Interviewer: The target is a SnoaL-like domain-containing protein from Actinomycetes, possibly a single domain of it.

Its sequence is: MIQQTERRYGLDSTDRLTEATAPGPEGARAALESFYYALNSRDGAVLSQVWADNPLVQLNNPVGGILHGRQAVDELYARIFRGALRVRVTFSEVVEYLGERHAVFAGRELGSYGDGVPLAIRTTRYLRYDQGRWSQFHHHGSIDDPAALLAYQRAVSG

The starting design is a 94-residue minibinder: DNKEVYDAGKEFSRALRRALASDGEDEDAVDALEDAYEDVRDALDEKLEEDDDFNLREMRRAAEDAYDAFLRNGGKKTSEAEVALNTFRTYIIF

A model of the two together, with the target as the first chain:
Amino acid sequence: MIQQTERRYGLDSTDRLTEATAPGPEGARAALESFYYALNSRDGAVLSQVWADNPLVQLNNPVGGILHGRQAVDELYARIFRGALRVRVTFSEVVEYLGERHAVFAGRELGSYGDGVPLAIRTTRYLRYDQGRWSQFHHHGSIDDPAALLAYQRAVSG
Amino acid sequence: DNKEVYDAGKEFSRALRRALASDGEDEDAVDALEDAYEDVRDALDEKLEEDDDFNLREMRRAAEDAYDAFLRNGGKKTSEAEVALNTFRTYIIF
């Protein structure tokens, strides 16, 4: 099933990891919501659980570069959450590409970092139902405005 | 351990930033950058021969891309060169 949804995932998202154990599309949406809860709340434990524990998980980082494996992903978010850079985003304008055991969500992450510097990322997230739960296997994010990209790179580099 | 790779990566990052700050006009900075690039490539090549790690391969690619962007831009501090440097810097961690 392919559809555009009015659903938004942002500052009011909640931890729905328990619901992400359900097979079917709502479980995938629960995992996706749990990611945005964890990101916006800087909840490293929930965020780590949203990602699959698989050596081929891949994060195509909006700042540049590609990371493989859960350890590298966990280390990235640990660095983000321990630093002064506070990222807050809402994922919206979402198209859902839904199968029985896999889901793709594509849309826009809009928000801010630091003291309110605008952040706009085109974002795709790939989730699979595997080992009794939905989890994220792939993320690609990109920042189109070159000045915004360079500013964000400088902010995350410290 | 990967400490030698990350130390060489830090020196490469510093050397590249210095060379870019001079728009490639500081010959000593450019020579130091060339040496630092060779050092980080050699350290990564050696480590990858021991342990074929995807993240280290991507770090090596990012280093090569940053050095190539420096050369392609004539040593000048362009947005392309700075983006490539900062992309490499995402791999320098402790």
């Amino acid at each position: 099933m392919i559809q555009q949804t009015e659903r938004r995932y942002g500052l009011d998202s909640t931890d729905r990891l328990t619901e992400a154990t359900a097979p079917g599309p709502e479980g995938a949406r629960a995992a996706l919501e749990s990611f945005y809860y964890a990101l916006n709340s800087r909840d490293g434990a929930v965020l780590s659980q949203v990602w699959a524990d698989n050596p081929l998980v891949q994060l195509n980082n909006p700042v540049g570069g590609i990371l493989h494996g859960r350890q590298a992903v966990d280390e990235l978010y640990a660095r983000i959450f321990r630093g002064a850079l506070r990222v807050r985003v809402t994922f919206s304008e979402v198209v859902e590409y839904l199968g029985e055991r896999h889901a793709v969500f594509a849309g826009r992450e809009l928000g801010s970092y630091g003291d309110g510097v605008p952040l706009a990322i085109r974002t795709t997230r790939y989730l699979r139902y595997d080992q009794g739960r939905w989890s994220q296997f792939h993320h690609h994010g990109s920042i189109d405005d070159p000045a915004a990209l360079l500013a964000y790179q400088r902010a995350v580099s410290g | 351990d990967n400490k030698e790779v990350y130390d060489a990566g830090k020196e490469f990052s510093r050397a590249l930033r210095r060379a870019l700050a001079s728009d490639g006009e500081d010959e000593d900075a450019v020579d130091a950058l060339e040496d630092a690039y060779e050092d980080v490539r050699d350290a990564l090549d050696e480590k990858l021969e021991e342990d074929d790690d995807f993240n280290l391969r991507e770090m090596r690619r990012a280093a090569e891309d940053a050095y190539d962007a420096f050369l392609r831009n004539g040593g000048k501090k362009t947005s392309e060169a700075e983006v490539a440097l900062n992309t490499f810097r995402t791999y320098i961690i402790f």

Where does it sit?

Designer: Across a target strand running from G64 to H68 and the helices nearby. All structures and binding effects here are computed, and none has been tested experimentally.

Interviewer: Does the binder's T87->N variant gain or lose affinity compared with the start?

Designer: It loses predicted affinity. T87, in binder helix 4, rests against target G64 and hydrogen-bonds to target Q153. Asparagine is also polar but lacks threonine's methyl group and may fit less snugly. The variant has no reliable pose to confirm that.

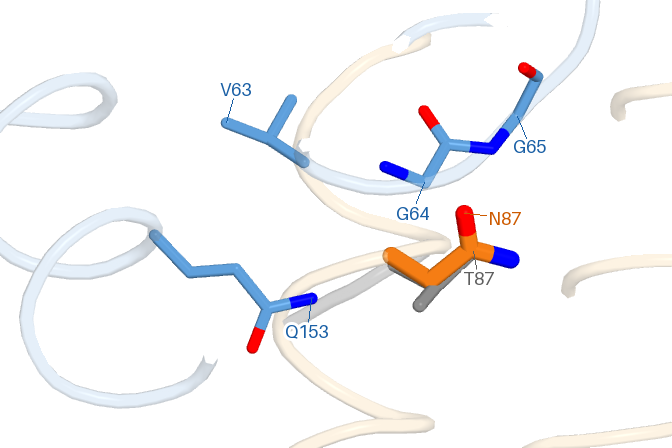
T87->N, with the old side chain gray, the new one orange, and target V63, G64, G65 and Q153 blue. Throughout, dashed lines are the polar contacts of just the one model drawn; the text follows the consensus of the predictions, so the two can differ.

Interviewer: Does T90->M weaken or strengthen the binder's grip?

Designer: It strengthens the modelled grip and becomes the running best. Threonine at this helix 4 position touches target V63. Methionine keeps that contact and also reaches target V156, so its longer, flexible side chain probably covers more hydrophobic surface.

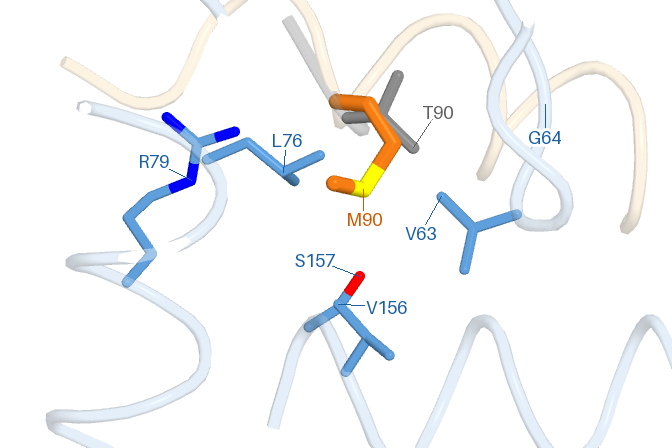
T90->M among target V63, L76, R79, V156 and S157.

Interviewer: With T87->I, would the binder hold on more firmly?

Designer: No, far less firmly, by prediction. Isoleucine retains threonine's branching but adds bulk and has no hydroxyl for target Q153. Either could matter, though the variant cannot be placed with confidence.

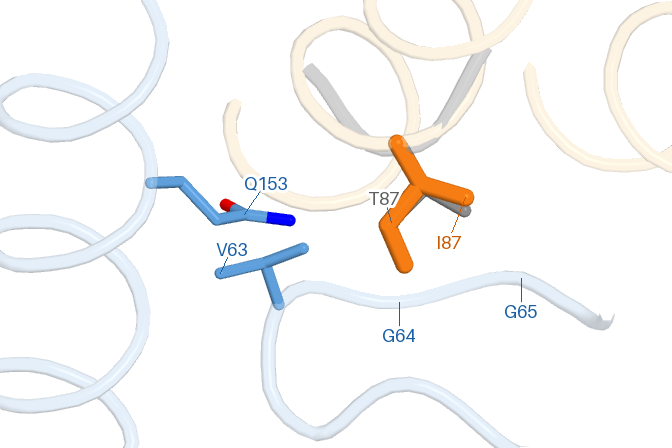
T87->I laid onto the earlier design's pose, near target G64, G65 and Q153.

Interviewer: What is your verdict on E82->Q?

Designer: Unfavourable; predicted binding goes down. E82, in binder helix 4, lies against target L150 and forms a salt bridge with target R154. Glutamine still touches L150 and hydrogen-bonds to R154, which suggests that the negative charge itself is valuable.

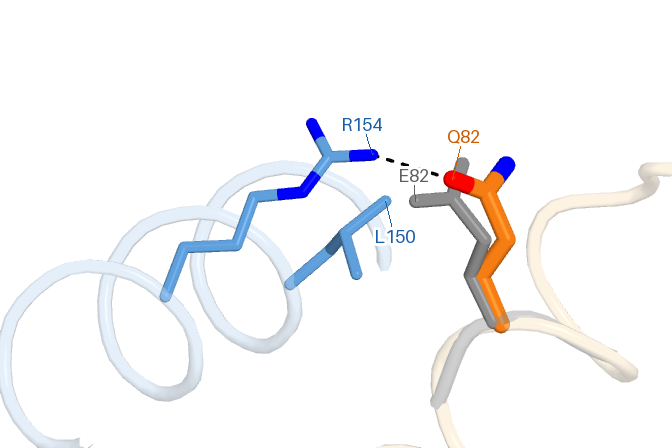
E82->Q beside target L150 and R154.

Interviewer: Would E82->K make this a better binder or a worse one?

Designer: Far worse, as computed, with no dependable pose. Lysine replaces the acidic partner of target R154 with a positive charge. Turning attraction into repulsion would explain why this costs more than neutral glutamine.

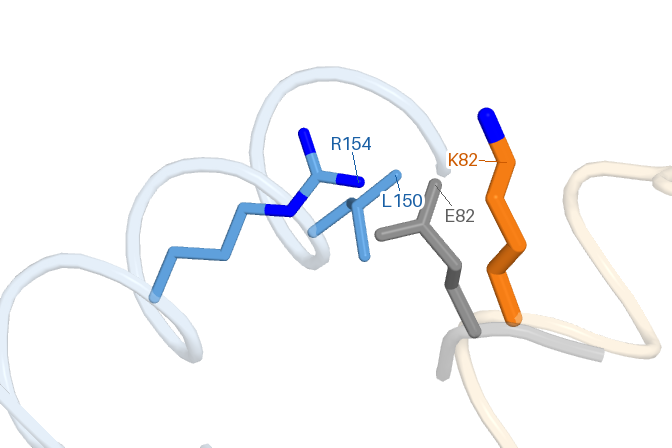
E82->K beside target L150 and R154.

Interviewer: Which binds more tightly, the N55->Y variant or the running best?

Designer: The running best, by a wide predicted margin. N55, in binder helix 3, touches target H68 and hydrogen-bonds to its backbone. A bulky tyrosine probably cannot reproduce that short amide's geometry, although its own placement is uncertain.

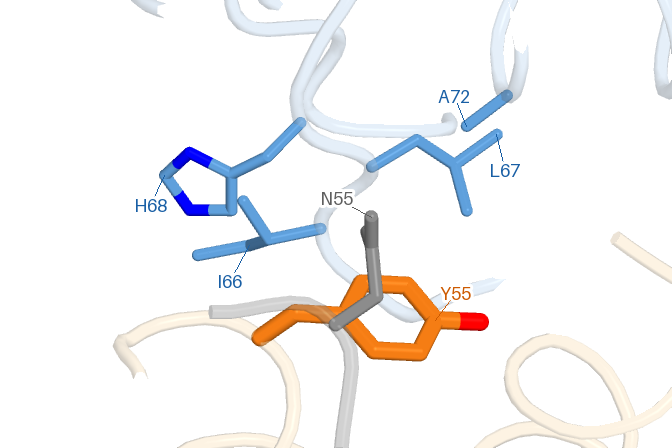
N55->Y near target I66, L67, H68 and A72.

Interviewer: Does T87->E gain or lose affinity?

Designer: It is expected to lose a great deal, and no convincing pose emerges. Glutamate is long and charged, which seems a poor match for the close approach threonine makes to target G64 while bonding to Q153.

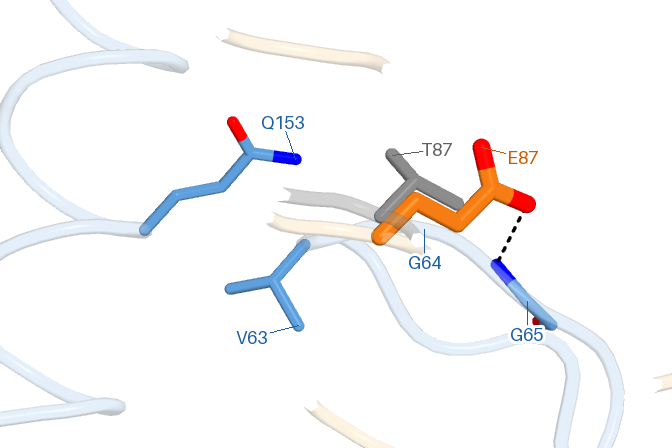
T87->E near target V63, G64, G65 and Q153.

Interviewer: Does F54->L weaken or strengthen the grip?

Designer: It strengthens the predicted grip, so L54 joins M90 in the running best. Both side chains contact target H68 from helix 3, but with leucine, binder E58 gains a hydrogen bond to that histidine. The smaller residue may give its neighbour room to settle.

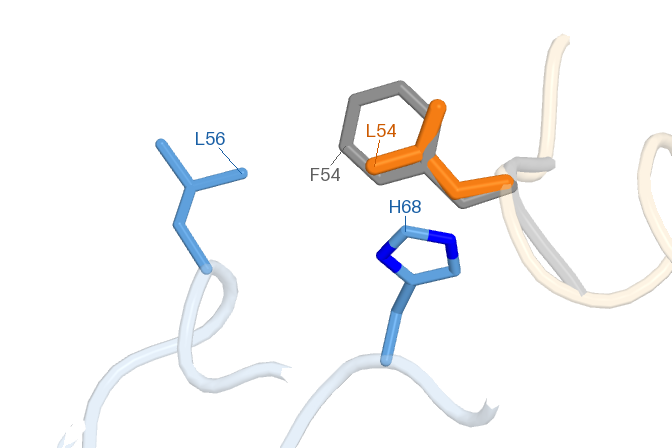
F54->L beside target L56 and H68.

Interviewer: Would D23->G, V83->E and N86->F together give a firmer hold?

Designer: No, the computed hold is far weaker, and the pose is unresolved. Binder D23 is in a loop without lasting target contact. In helix 4, V83 nestles against target L149 and L150, while N86 touches target Q153. Putting a charge against those leucines is a plausible cause, but no single change can be blamed.

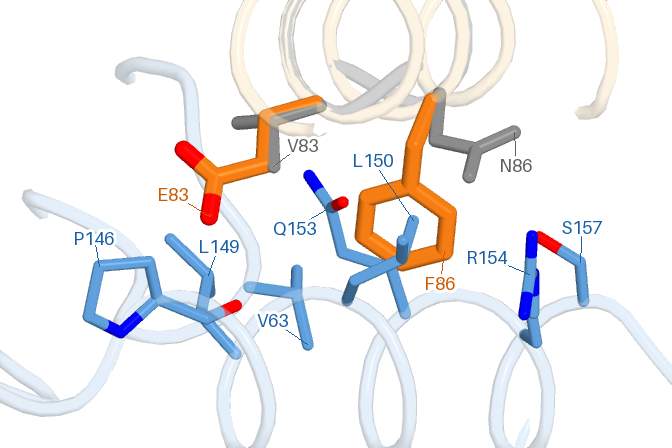
N86->F and V83->E laid onto the earlier design's pose, near target L149, L150, Q153 and R154.

Interviewer: How do you judge E82->Q, T87->S and M90->L together?

Designer: Very unfavourable; predicted binding falls sharply. Q82 trades the salt bridge to target R154 for a hydrogen bond. S87 keeps its bond to target Q153 but loses the G64 contact, while L90 touches target L67 as well as V63. E82->Q already hurts alone, and the shares of the other changes cannot be separated.

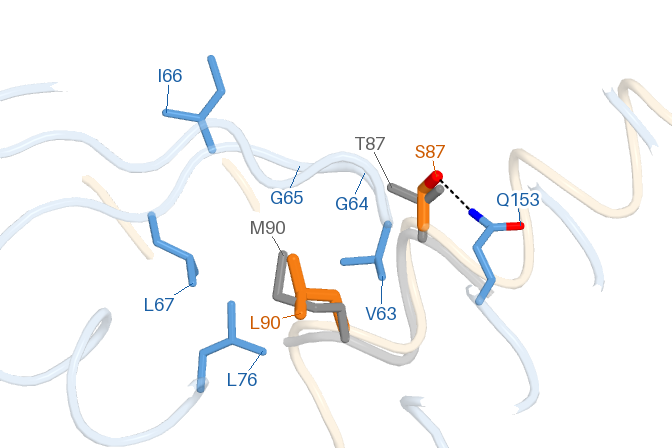
M90->L and T87->S near target V63, G64, L67 and Q153.

Interviewer: Hypothetically, would N86->D leave the design a poorer binder or a stronger one?

Designer: A poorer one, according to the prediction. Aspartate keeps asparagine's contact with target Q153, adds one with L150 and forms a salt bridge with R154. That looks helpful, so the contacts do not explain the loss.

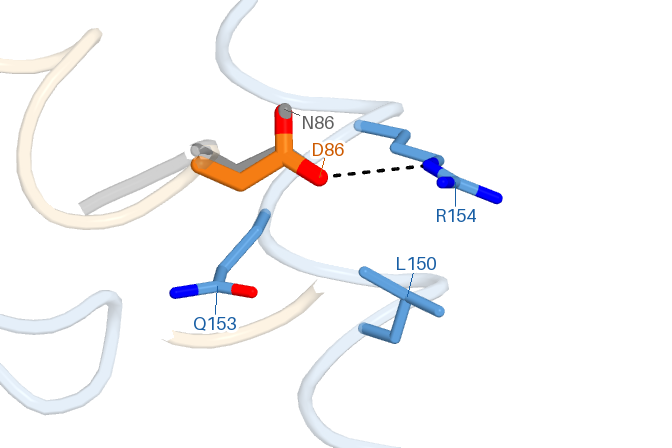
N86->D beside target L150, Q153 and R154.

Interviewer: Which binds more tightly, the running best or a variant with E58->Q, V83->F and T87->N?

Designer: The running best is predicted to be far tighter. Binder Q58 keeps glutamate's contact with target I66 but loses H68. F83 leaves target L150, retains L149 and reaches V63. N87 hydrogen-bonds to the backbone of target G65 instead of Q153. Elsewhere, binder N86 gains a bond to Q153 and Y91 meets target L67, apparently without compensating. The loss belongs to the combination.

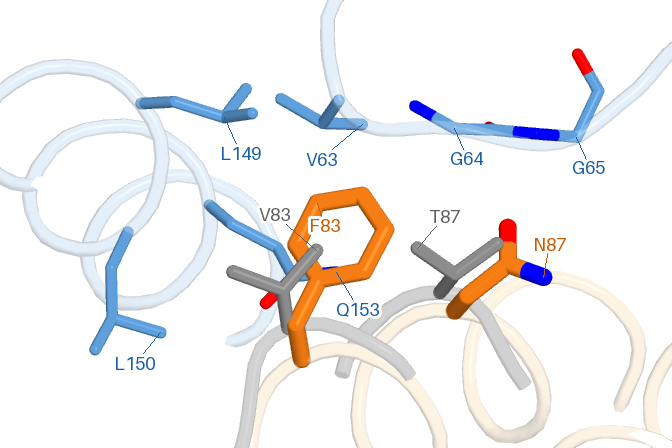
V83->F and T87->N among target V63, G65, L149, L150 and Q153.

Interviewer: Does N55->F gain or lose affinity?

Designer: It suffers a large predicted loss. Phenylalanine leans on target A72, but its ring cannot make asparagine's hydrogen bond to the H68 backbone. Binder E58 also loses its bond to H68. Binder Y91 picks up target I66 and L67, and I93 picks up target E75, yet this extra packing seems a poor substitute for the polar anchors.

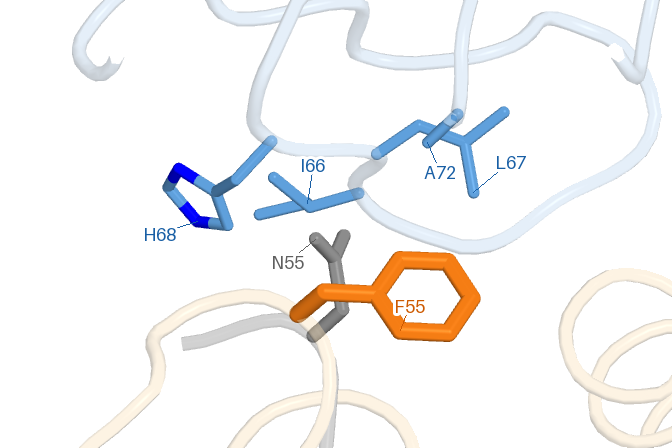
N55->F near target I66, L67, H68 and A72.

Interviewer: Do S79->L, N86->E and F94->Y together weaken or strengthen the grip?

Designer: They strengthen the modelled grip, and all are carried forward. Binder S79, in helix 4, has no steady partner, whereas leucine reaches target A147. E86 keeps the Q153 contact and adds target L150 and a salt bridge to R154. At the binder's tail, Y94 touches target E75 where phenylalanine touched L76 and R79. None can be credited alone, especially as aspartate at 86 also makes that salt bridge and fares worse.

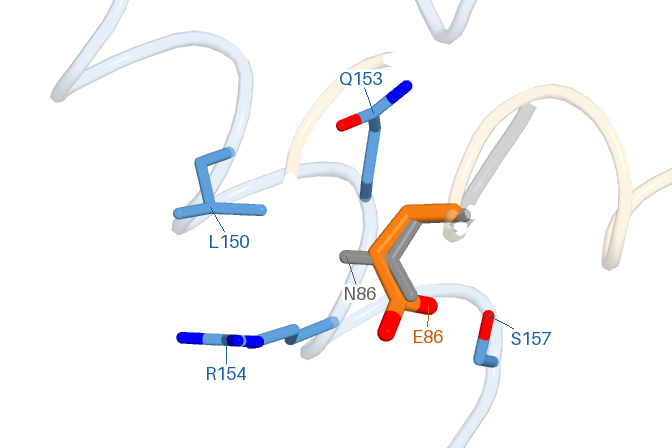
N86->E beside target L150, Q153, R154 and S157.

Interviewer: With E58->Y, would the binder hold on more firmly?

Designer: No, it is expected to hold less firmly. Tyrosine stays against target I66 and hydrogen-bonds to the target's own Q58, but gives up both the packing and the hydrogen bond with H68. That histidine appears to be the more useful partner.

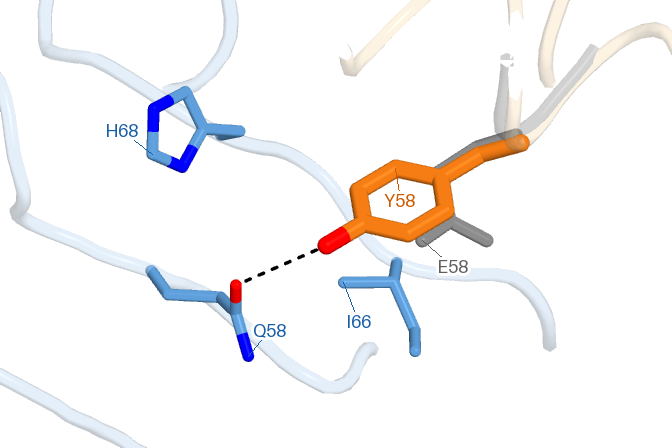
Binder E58->Y near target Q58, I66 and H68.

Interviewer: What is the verdict on E58->D, V83->A and E86->V together?

Designer: Strongly unfavourable; computed binding drops steeply, with no trustworthy pose. Aspartate may fall short of target H68, alanine offers less surface to target L149 and L150, and valine cannot form a salt bridge with target R154. Any of these could contribute.

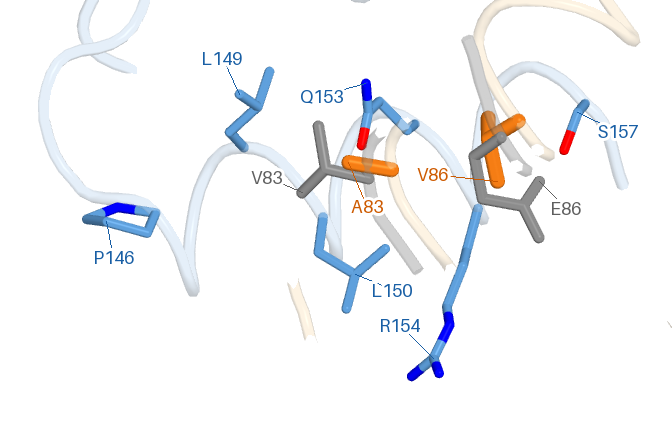
E86->V and V83->A near target L149, L150, Q153 and R154.

Interviewer: Which design is best overall?

Designer: The one carrying F54->L, S79->L, N86->E, T90->M and F94->Y. It is predicted to bind far better than the start, with a confidently modelled interface.

Its sequence is: DNKEVYDAGKEFSRALRRALASDGEDEDAVDALEDAYEDVRDALDEKLEEDDDLNLREMRRAAEDAYDAFLRNGGKKTLEAEVALETFRMYIIY

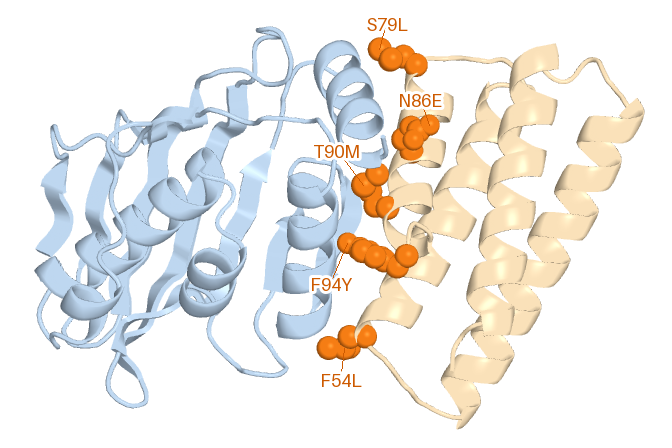
The whole final complex, with the target pale blue, the binder pale orange and side chains that differ from the start as orange spheres.

Interviewer: What does this target want from a binder?

Designer: Along the target strand, the predictions favor precise polar contacts. Binder N55 and Y91 hydrogen-bond to the backbone of H68 and I66 respectively, and E58 bonds to H68 with leucine beside it at 54. Compact T87 fits against target G64 while bonding to Q153.

On the target's final helix, they favor glutamate at binder position 82 facing R154, and valine at 83 against L149 and L150, although 83 is only altered in combinations. Methionine suits position 90, beside target V63. Binder L79, E86 and Y94 are supported as a set.

They disfavor aromatic rings at 55, tyrosine at 58, aspartate at 86, neutralizing or reversing the charge at 82, and larger side chains at 87. Added contacts alone do not ensure better predicted binding, particularly when they cost an existing hydrogen bond.